Residue replacements in a minibinder against a DUF4878 domain-containing protein

The target was a DUF4878 domain-containing protein from Puia.

Target sequence: MIKKFLLPATLLLLAACNNSQSFKKAEDAQDAGREFIRASLDGNYEKASFYLYPDSTNKMMFAKWKKDYDNMNPNEKQKYKDADILVFDSHPVNDSVASFTYANSYKKDTTTIRIMRVNGDWLVDLKEILNNRH

Starting binder sequence: NDEEEDEEDEEMIEEFIRFLERLLERLQELLSSGNPNPRLIDIILELIEWAIEQIERIIRRMRRRARRRQ

The two are predicted to dock like this:
Amino acid sequence: MIKKFLLPATLLLLAACNNSQSFKKAEDAQDAGREFIRASLDGNYEKASFYLYPDSTNKMMFAKWKKDYDNMNPNEKQKYKDADILVFDSHPVNDSVASFTYANSYKKDTTTIRIMRVNGDWLVDLKEILNNRH
Amino acid sequence: NDEEEDEEDEEMIEEFIRFLERLLERLQELLSSGNPNPRLIDIILELIEWAIEQIERIIRRMRRRARRRQ
């Protein structure tokens, strides 16, 4: 005899809700930058995306770098996971924008990102990487 | 439904095209600067290549849906 099949859909919805509630809002610009970079180095892209300013350009840059990370062999991933964050400069540009210059101790490529306050949340804007003024 | 999926795919292609336009504009500015940062040029070229690959994947996905309707 064929039975009712009502229960599986409910369980799936509960799992989705629990994942959306696991991350802590950044307390300030430096916290947002550090949390984004640490999560990215660890390969935790769900957490990293929580701290990302979600315009289409940022999402596309992020998706490309996530794919690059996912394609790395385990030894390469472990080097990123073990890397420290080296902060060279962190300063406010104005009340809603901060500049954050860093490198990871593995690759040591110095990078400047922008941290933006949007509706009370501090979020990483990757687009500054593209804004080389020189 | 297939119509809704096609519309979403077309919107995503449009977004990737705008992204490509921004990347090409930045590349042109860097190359005309007289002393471009080679690391930044490499980043932009990799993003361009990746964006083109995404557009091609979306077009293939749309073609598969169209063939199933036939």

All structures and binding outcomes described here were predicted by computation rather than measured.

The first design combined Phe19Val + Glu53Gln. Binder Phe19, in helix 1, had rested against target Thr57, Met60 and Met61, while Glu53, in helix 2, had formed a salt bridge with target Lys67. Predicted binding was far weaker than for the starting binder, and the complex could not be modelled reliably. Valine probably left a hydrophobic gap and glutamine gave up a charge pair, but their effects could not be separated.

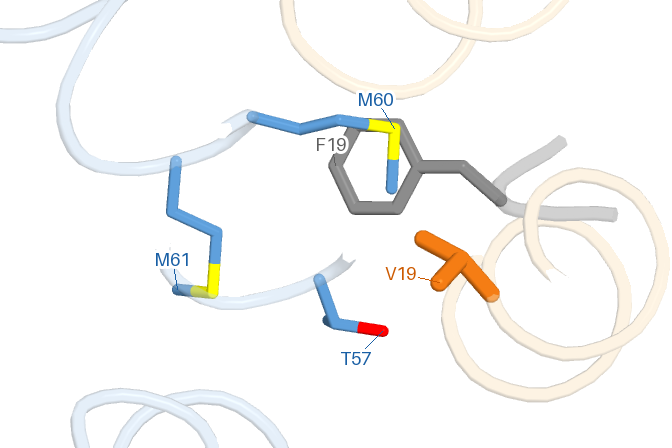
Phe19Val near target Thr57, Met60 and Met61, with the old side chain in gray, the new one in orange and target residues in blue. In every panel, a dashed line is a polar contact in that particular model; the description keeps to bonds found in a majority of the models.

Leu47Pro replaced a helix 2 leucine that lay against target Met61 and Lys64. It gave much weaker predicted binding, with no dependable placement of the binder. Proline lacks a backbone hydrogen bond donor and likely distorted the helix, besides removing leucine's packing.

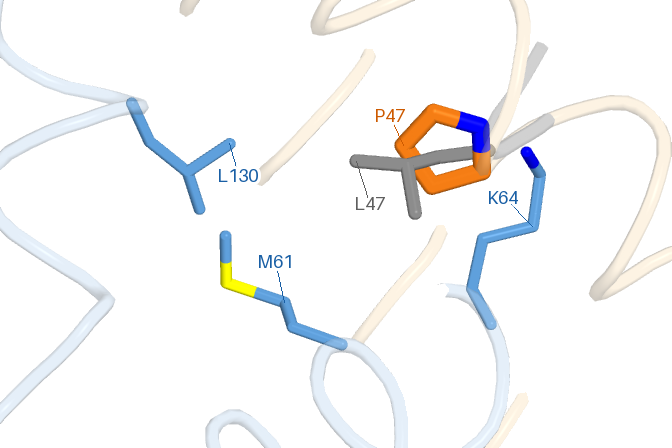
Leu47Pro near target Met61, Lys64 and Leu130.

Ile43Phe altered a helix 2 residue that only grazed target Trp65 and Ile129. Predicted binding was stronger, and this became the best design so far. Phe43 packed against target Met61, Ile129, Leu130 and Arg133, and the binder shifted. Its Arg39 lost hydrogen bonds to target Thr110 and Thr111, while its Asn37 gained one to the backbone of target Arg133. The larger ring apparently filled a mostly hydrophobic space that isoleucine had scarcely reached.

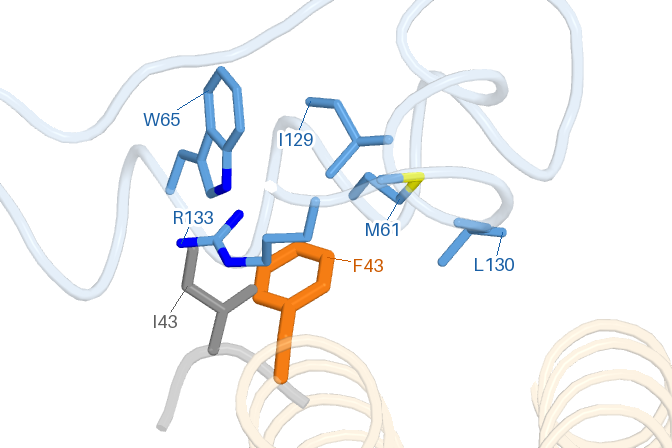
Ile43Phe among target Met61, Trp65, Ile129, Leu130 and Arg133.

With Phe43 retained, Glu14Arg reversed the charge of a helix 1 residue that had no lasting contact with the target. Predicted binding was about the same, and the replacement was not kept. Arginine found no partner either, which probably explained the tolerance.

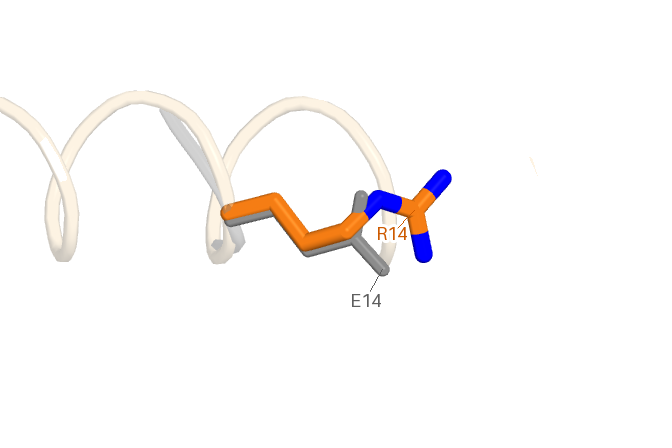
Glu14Arg, with no target residue near enough to draw.

In the next design, Ile44Asn changed a helix 2 residue in light contact with target Leu130. The result was far weaker predicted binding. Asparagine touched Leu130 just as lightly, although binder Leu40 moved from target Leu130 to Asn132 and binder Arg26 lost a hydrogen bond to target Asn131. These changes hardly explained so large a loss; isoleucine may have stabilized the binder's own helices in a way that polar asparagine could not.

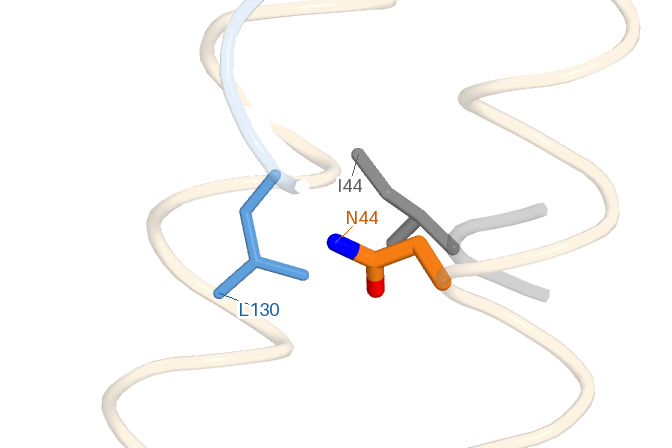
Ile44Asn beside target Leu130.

Phe16Tyr + Leu23Tyr replaced two helix 1 residues that contacted target Met60 and Leu130, respectively. Binding was predicted to be much weaker, and no reliable arrangement emerged. Hydroxyl groups may have suited these nonpolar contacts poorly, or the ring at position 23 may have been too bulky, but neither replacement was tested alone.

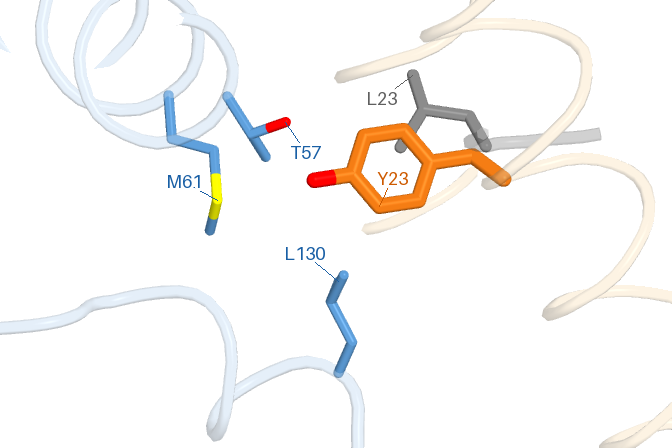
Leu23Tyr near target Thr57, Met61 and Leu130.

Phe16Lys + Phe43Trp exchanged two binder rings, the first lying on target Met60 and the second among target Met61, Ile129, Leu130 and Arg133. Predicted binding weakened. Lys16 still touched Met60 and added a hydrogen bond to target Ser56, whereas Trp43 kept its predecessor's partners except Met61. A charge beside methionine, a poorer fit of the larger ring, or both could have been responsible.

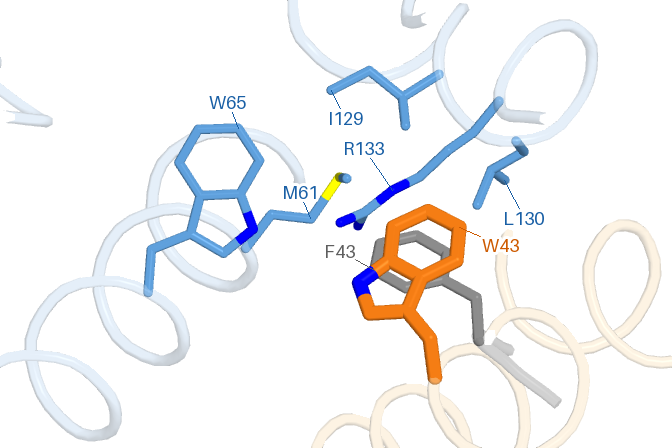
Phe43Trp among target Met61, Trp65, Ile129, Leu130 and Arg133.

Arg26Trp replaced a helix 1 arginine that donated hydrogen bonds to the backbone of target Leu130 and Asn131. This design had weaker predicted binding than the best design so far. Tryptophan lay against target Thr57, Lys127 and Leu130, while binder Leu23 lost its contact with Leu130. The new packing apparently did not make up for the lost hydrogen bonds.

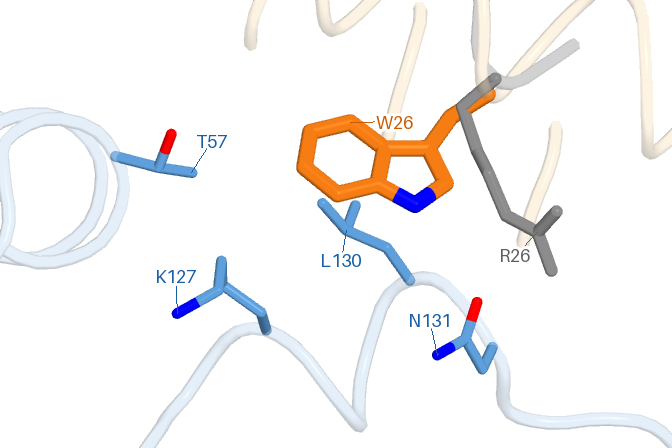
Arg26Trp near target Thr57, Lys127, Leu130 and Asn131.

Glu46Ile involved a helix 2 glutamate that formed a salt bridge with target Lys64 but also sat near the negatively charged target Asp68. Predicted binding was essentially unchanged, and Glu46 stayed. Isoleucine only brushed Lys64, so the loss of an attraction may have been offset by relief of a repulsion.

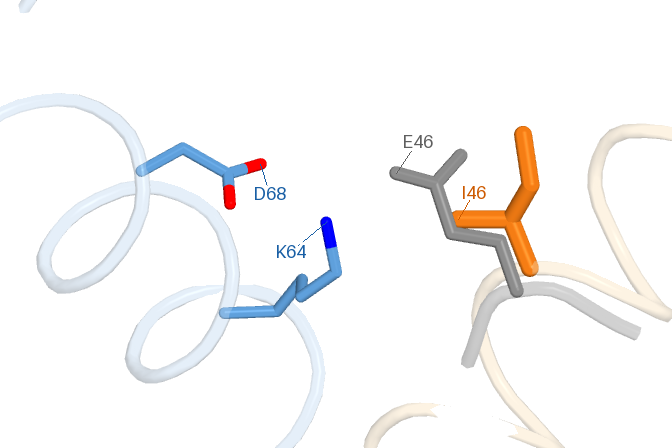
Glu46Ile beside target Lys64 and Asp68.

Arg18Glu reversed a charge in helix 1 at a position without a consistent target partner. It made little difference to predicted binding and was not carried forward. Glutamate also made no steady contact, suggesting that the position lay outside the interface.

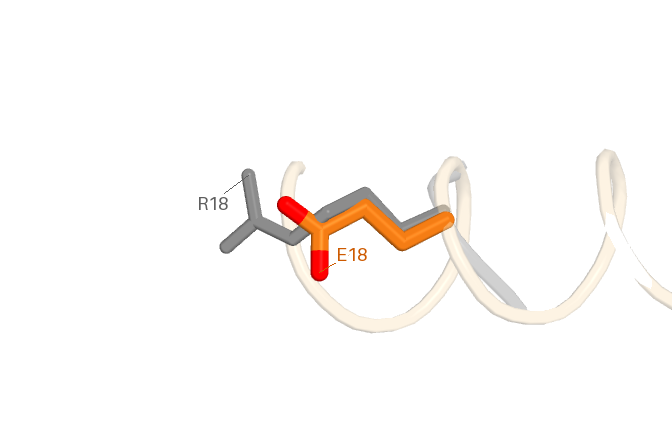
Arg18Glu, with no target residue within drawing range.

Arg26Lys + Arg39Tyr changed one arginine in each helix. Arg26 had bonded to the backbone of target Leu130 and Asn131; Arg39 had paired with target Asp109 and bonded to the His134 backbone, close to the like charge of target Arg133. Weaker predicted binding followed. Lys26 touched Leu130 and formed a hydrogen bond with Asn131, Tyr39 had no stable partner, and binder Phe43 lost contact with Leu130. Loss of the arginines' backbone bonds and salt bridge was a plausible cause, although the share of each replacement was unknown.

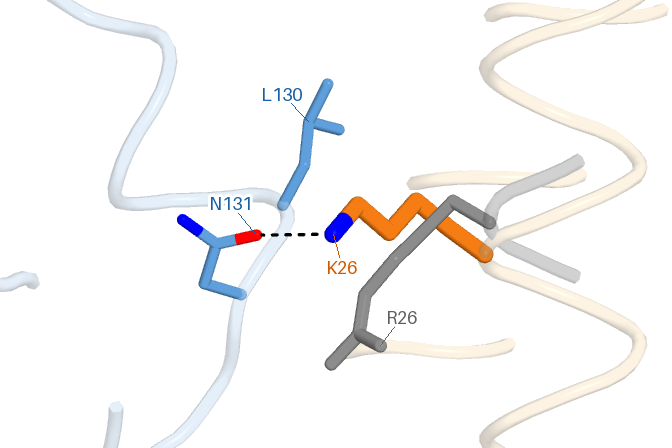
Arg26Lys beside target Leu130 and Asn131.

Arg22Leu + Trp50Phe replaced a helix 1 arginine hydrogen-bonded to target Thr57 and a helix 2 tryptophan resting on target Met60, Ala63 and Lys64. The pair strengthened predicted binding, and both joined Phe43 in the best design so far. Leu22 only grazed target Thr57 and Leu130, while Phe50 lay against Ala63, Lys64 and Lys67. Binder Leu47 gained contact with target Met61, and binder Glu7 and Glu11 reached target Lys3 and Lys4. The smaller ring may have fitted better along the nonpolar stems of Lys64 and Lys67, but the gain could not be assigned to either replacement.

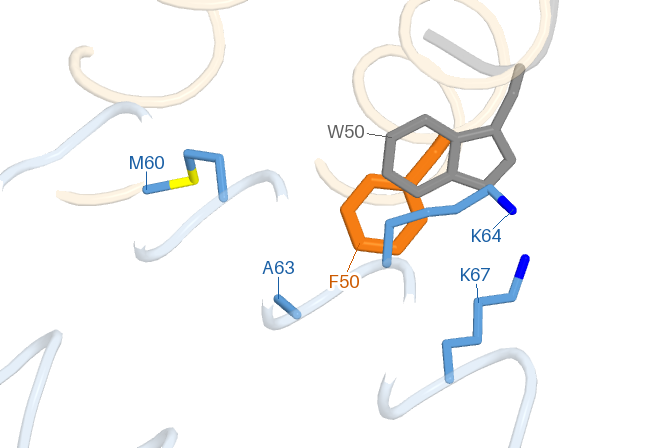
Trp50Phe near target Met60, Ala63, Lys64 and Lys67.

Phe43Lys + Leu47Ala changed two helix 2 residues that both contacted target Met61, with Phe43 also touching target Ile129 and Arg133, and Leu47 target Lys64. Predicted binding was weaker. Lys43 formed a salt bridge with target Asp109, and Ala47 retained only Lys64. Neither packed against Met61, suggesting that the new charge pair was worth less than the lost hydrophobic contacts.

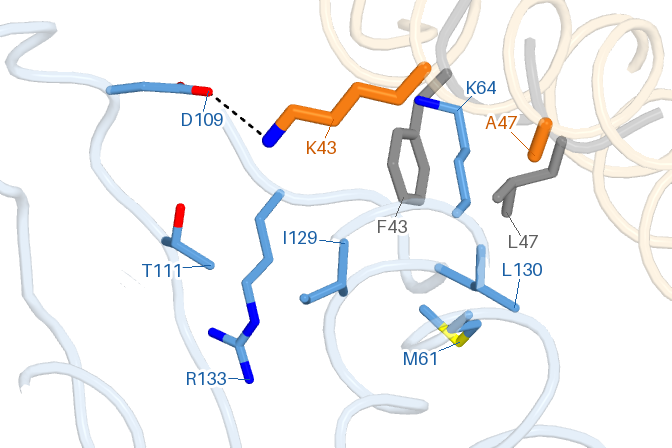
Phe43Lys + Leu47Ala with target Met61, Lys64, Asp109, Thr111, Ile129, Leu130 and Arg133.

Met62Ile altered a residue late in helix 2 that had no persistent target contact. Predicted binding remained similar, and methionine was retained. Isoleucine likewise did not engage the target. The contacts of binder Glu7 and Glu11 with target Lys3 and Lys4 disappeared, which suggested that they contributed little.

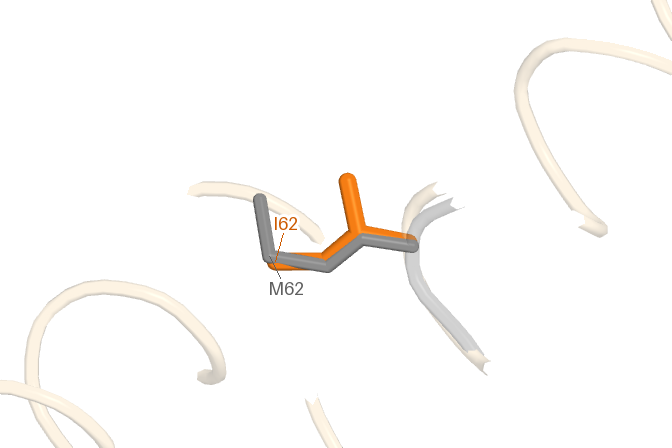
Met62Ile, with the old binder laid onto the new pose and no target residue close enough to draw.

Met12Leu replaced a helix 1 methionine that rested on target Pro8. There was no appreciable change in predicted binding, and the replacement was not adopted. Leucine lightly touched target Met60, while binder Glu7, Glu11 and Glu15 lost their contacts with target Lys3, Lys4 and Met60. This end of the interface again appeared dispensable.

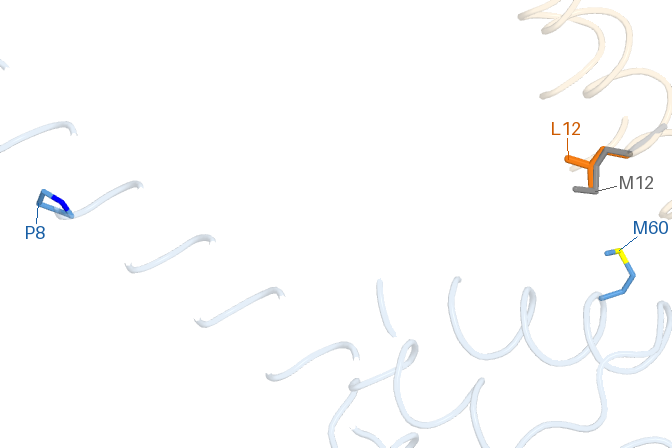
Met12Leu near target Pro8 and Met60.

Glu4Asp shortened a side chain near the start of helix 1 that just reached target Lys3. Predicted binding stayed at about the same level, and Glu4 remained. Aspartate made no regular contact, and the original one was probably too slight to matter.

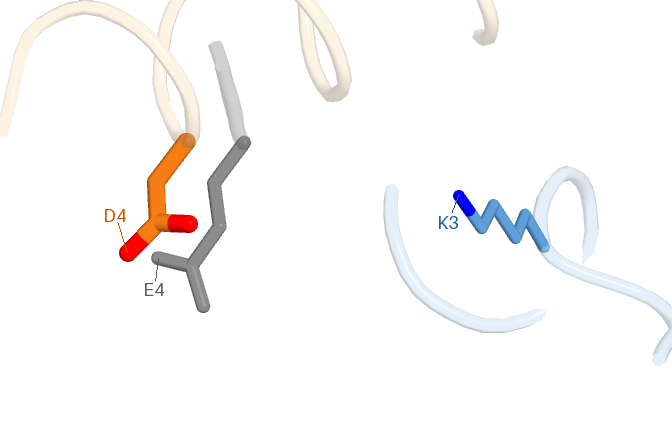
Glu4Asp near target Lys3.

The best design overall carried Arg22Leu + Ile43Phe + Trp50Phe. Its predicted binding was far stronger than that of the starting binder, and its interface was modelled with confidence.

Final binder sequence: NDEEEDEEDEEMIEEFIRFLELLLERLQELLSSGNPNPRLIDFILELIEFAIEQIERIIRRMRRRARRRQ

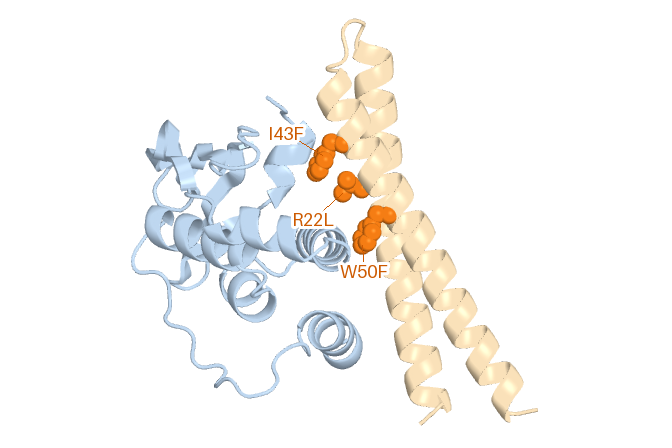
The final complex, with the target in pale blue, the binder in pale orange and side chains that differ from the start as orange spheres.

Overall, the predictions favored hydrophobic coverage of two target regions, the helix from Thr57 to Lys67 and the segment from Ile129 to Arg133. The clearest preference was for phenylalanine at binder position 43, which bridged them. Binder Phe16, Phe19 and Leu47 covered target Met60 and Met61, and binder Leu40 lay on target Leu130. Phenylalanine at position 50, along target Ala63, Lys64 and Lys67, was favored in combination with leucine at 22. Around this core, the predictions favored arginine at 26 for hydrogen bonding to the target backbone, with less direct support for binder Arg39 and Glu53.

The predictions disfavored proline at binder position 47, asparagine at 44 and tryptophan at 26, as well as paired replacements that made core residues at 16, 19, 23, 43 or 47 smaller or more polar. The replacements tried at binder positions 4, 12, 14, 18, 46 and 62 made little difference to predicted binding.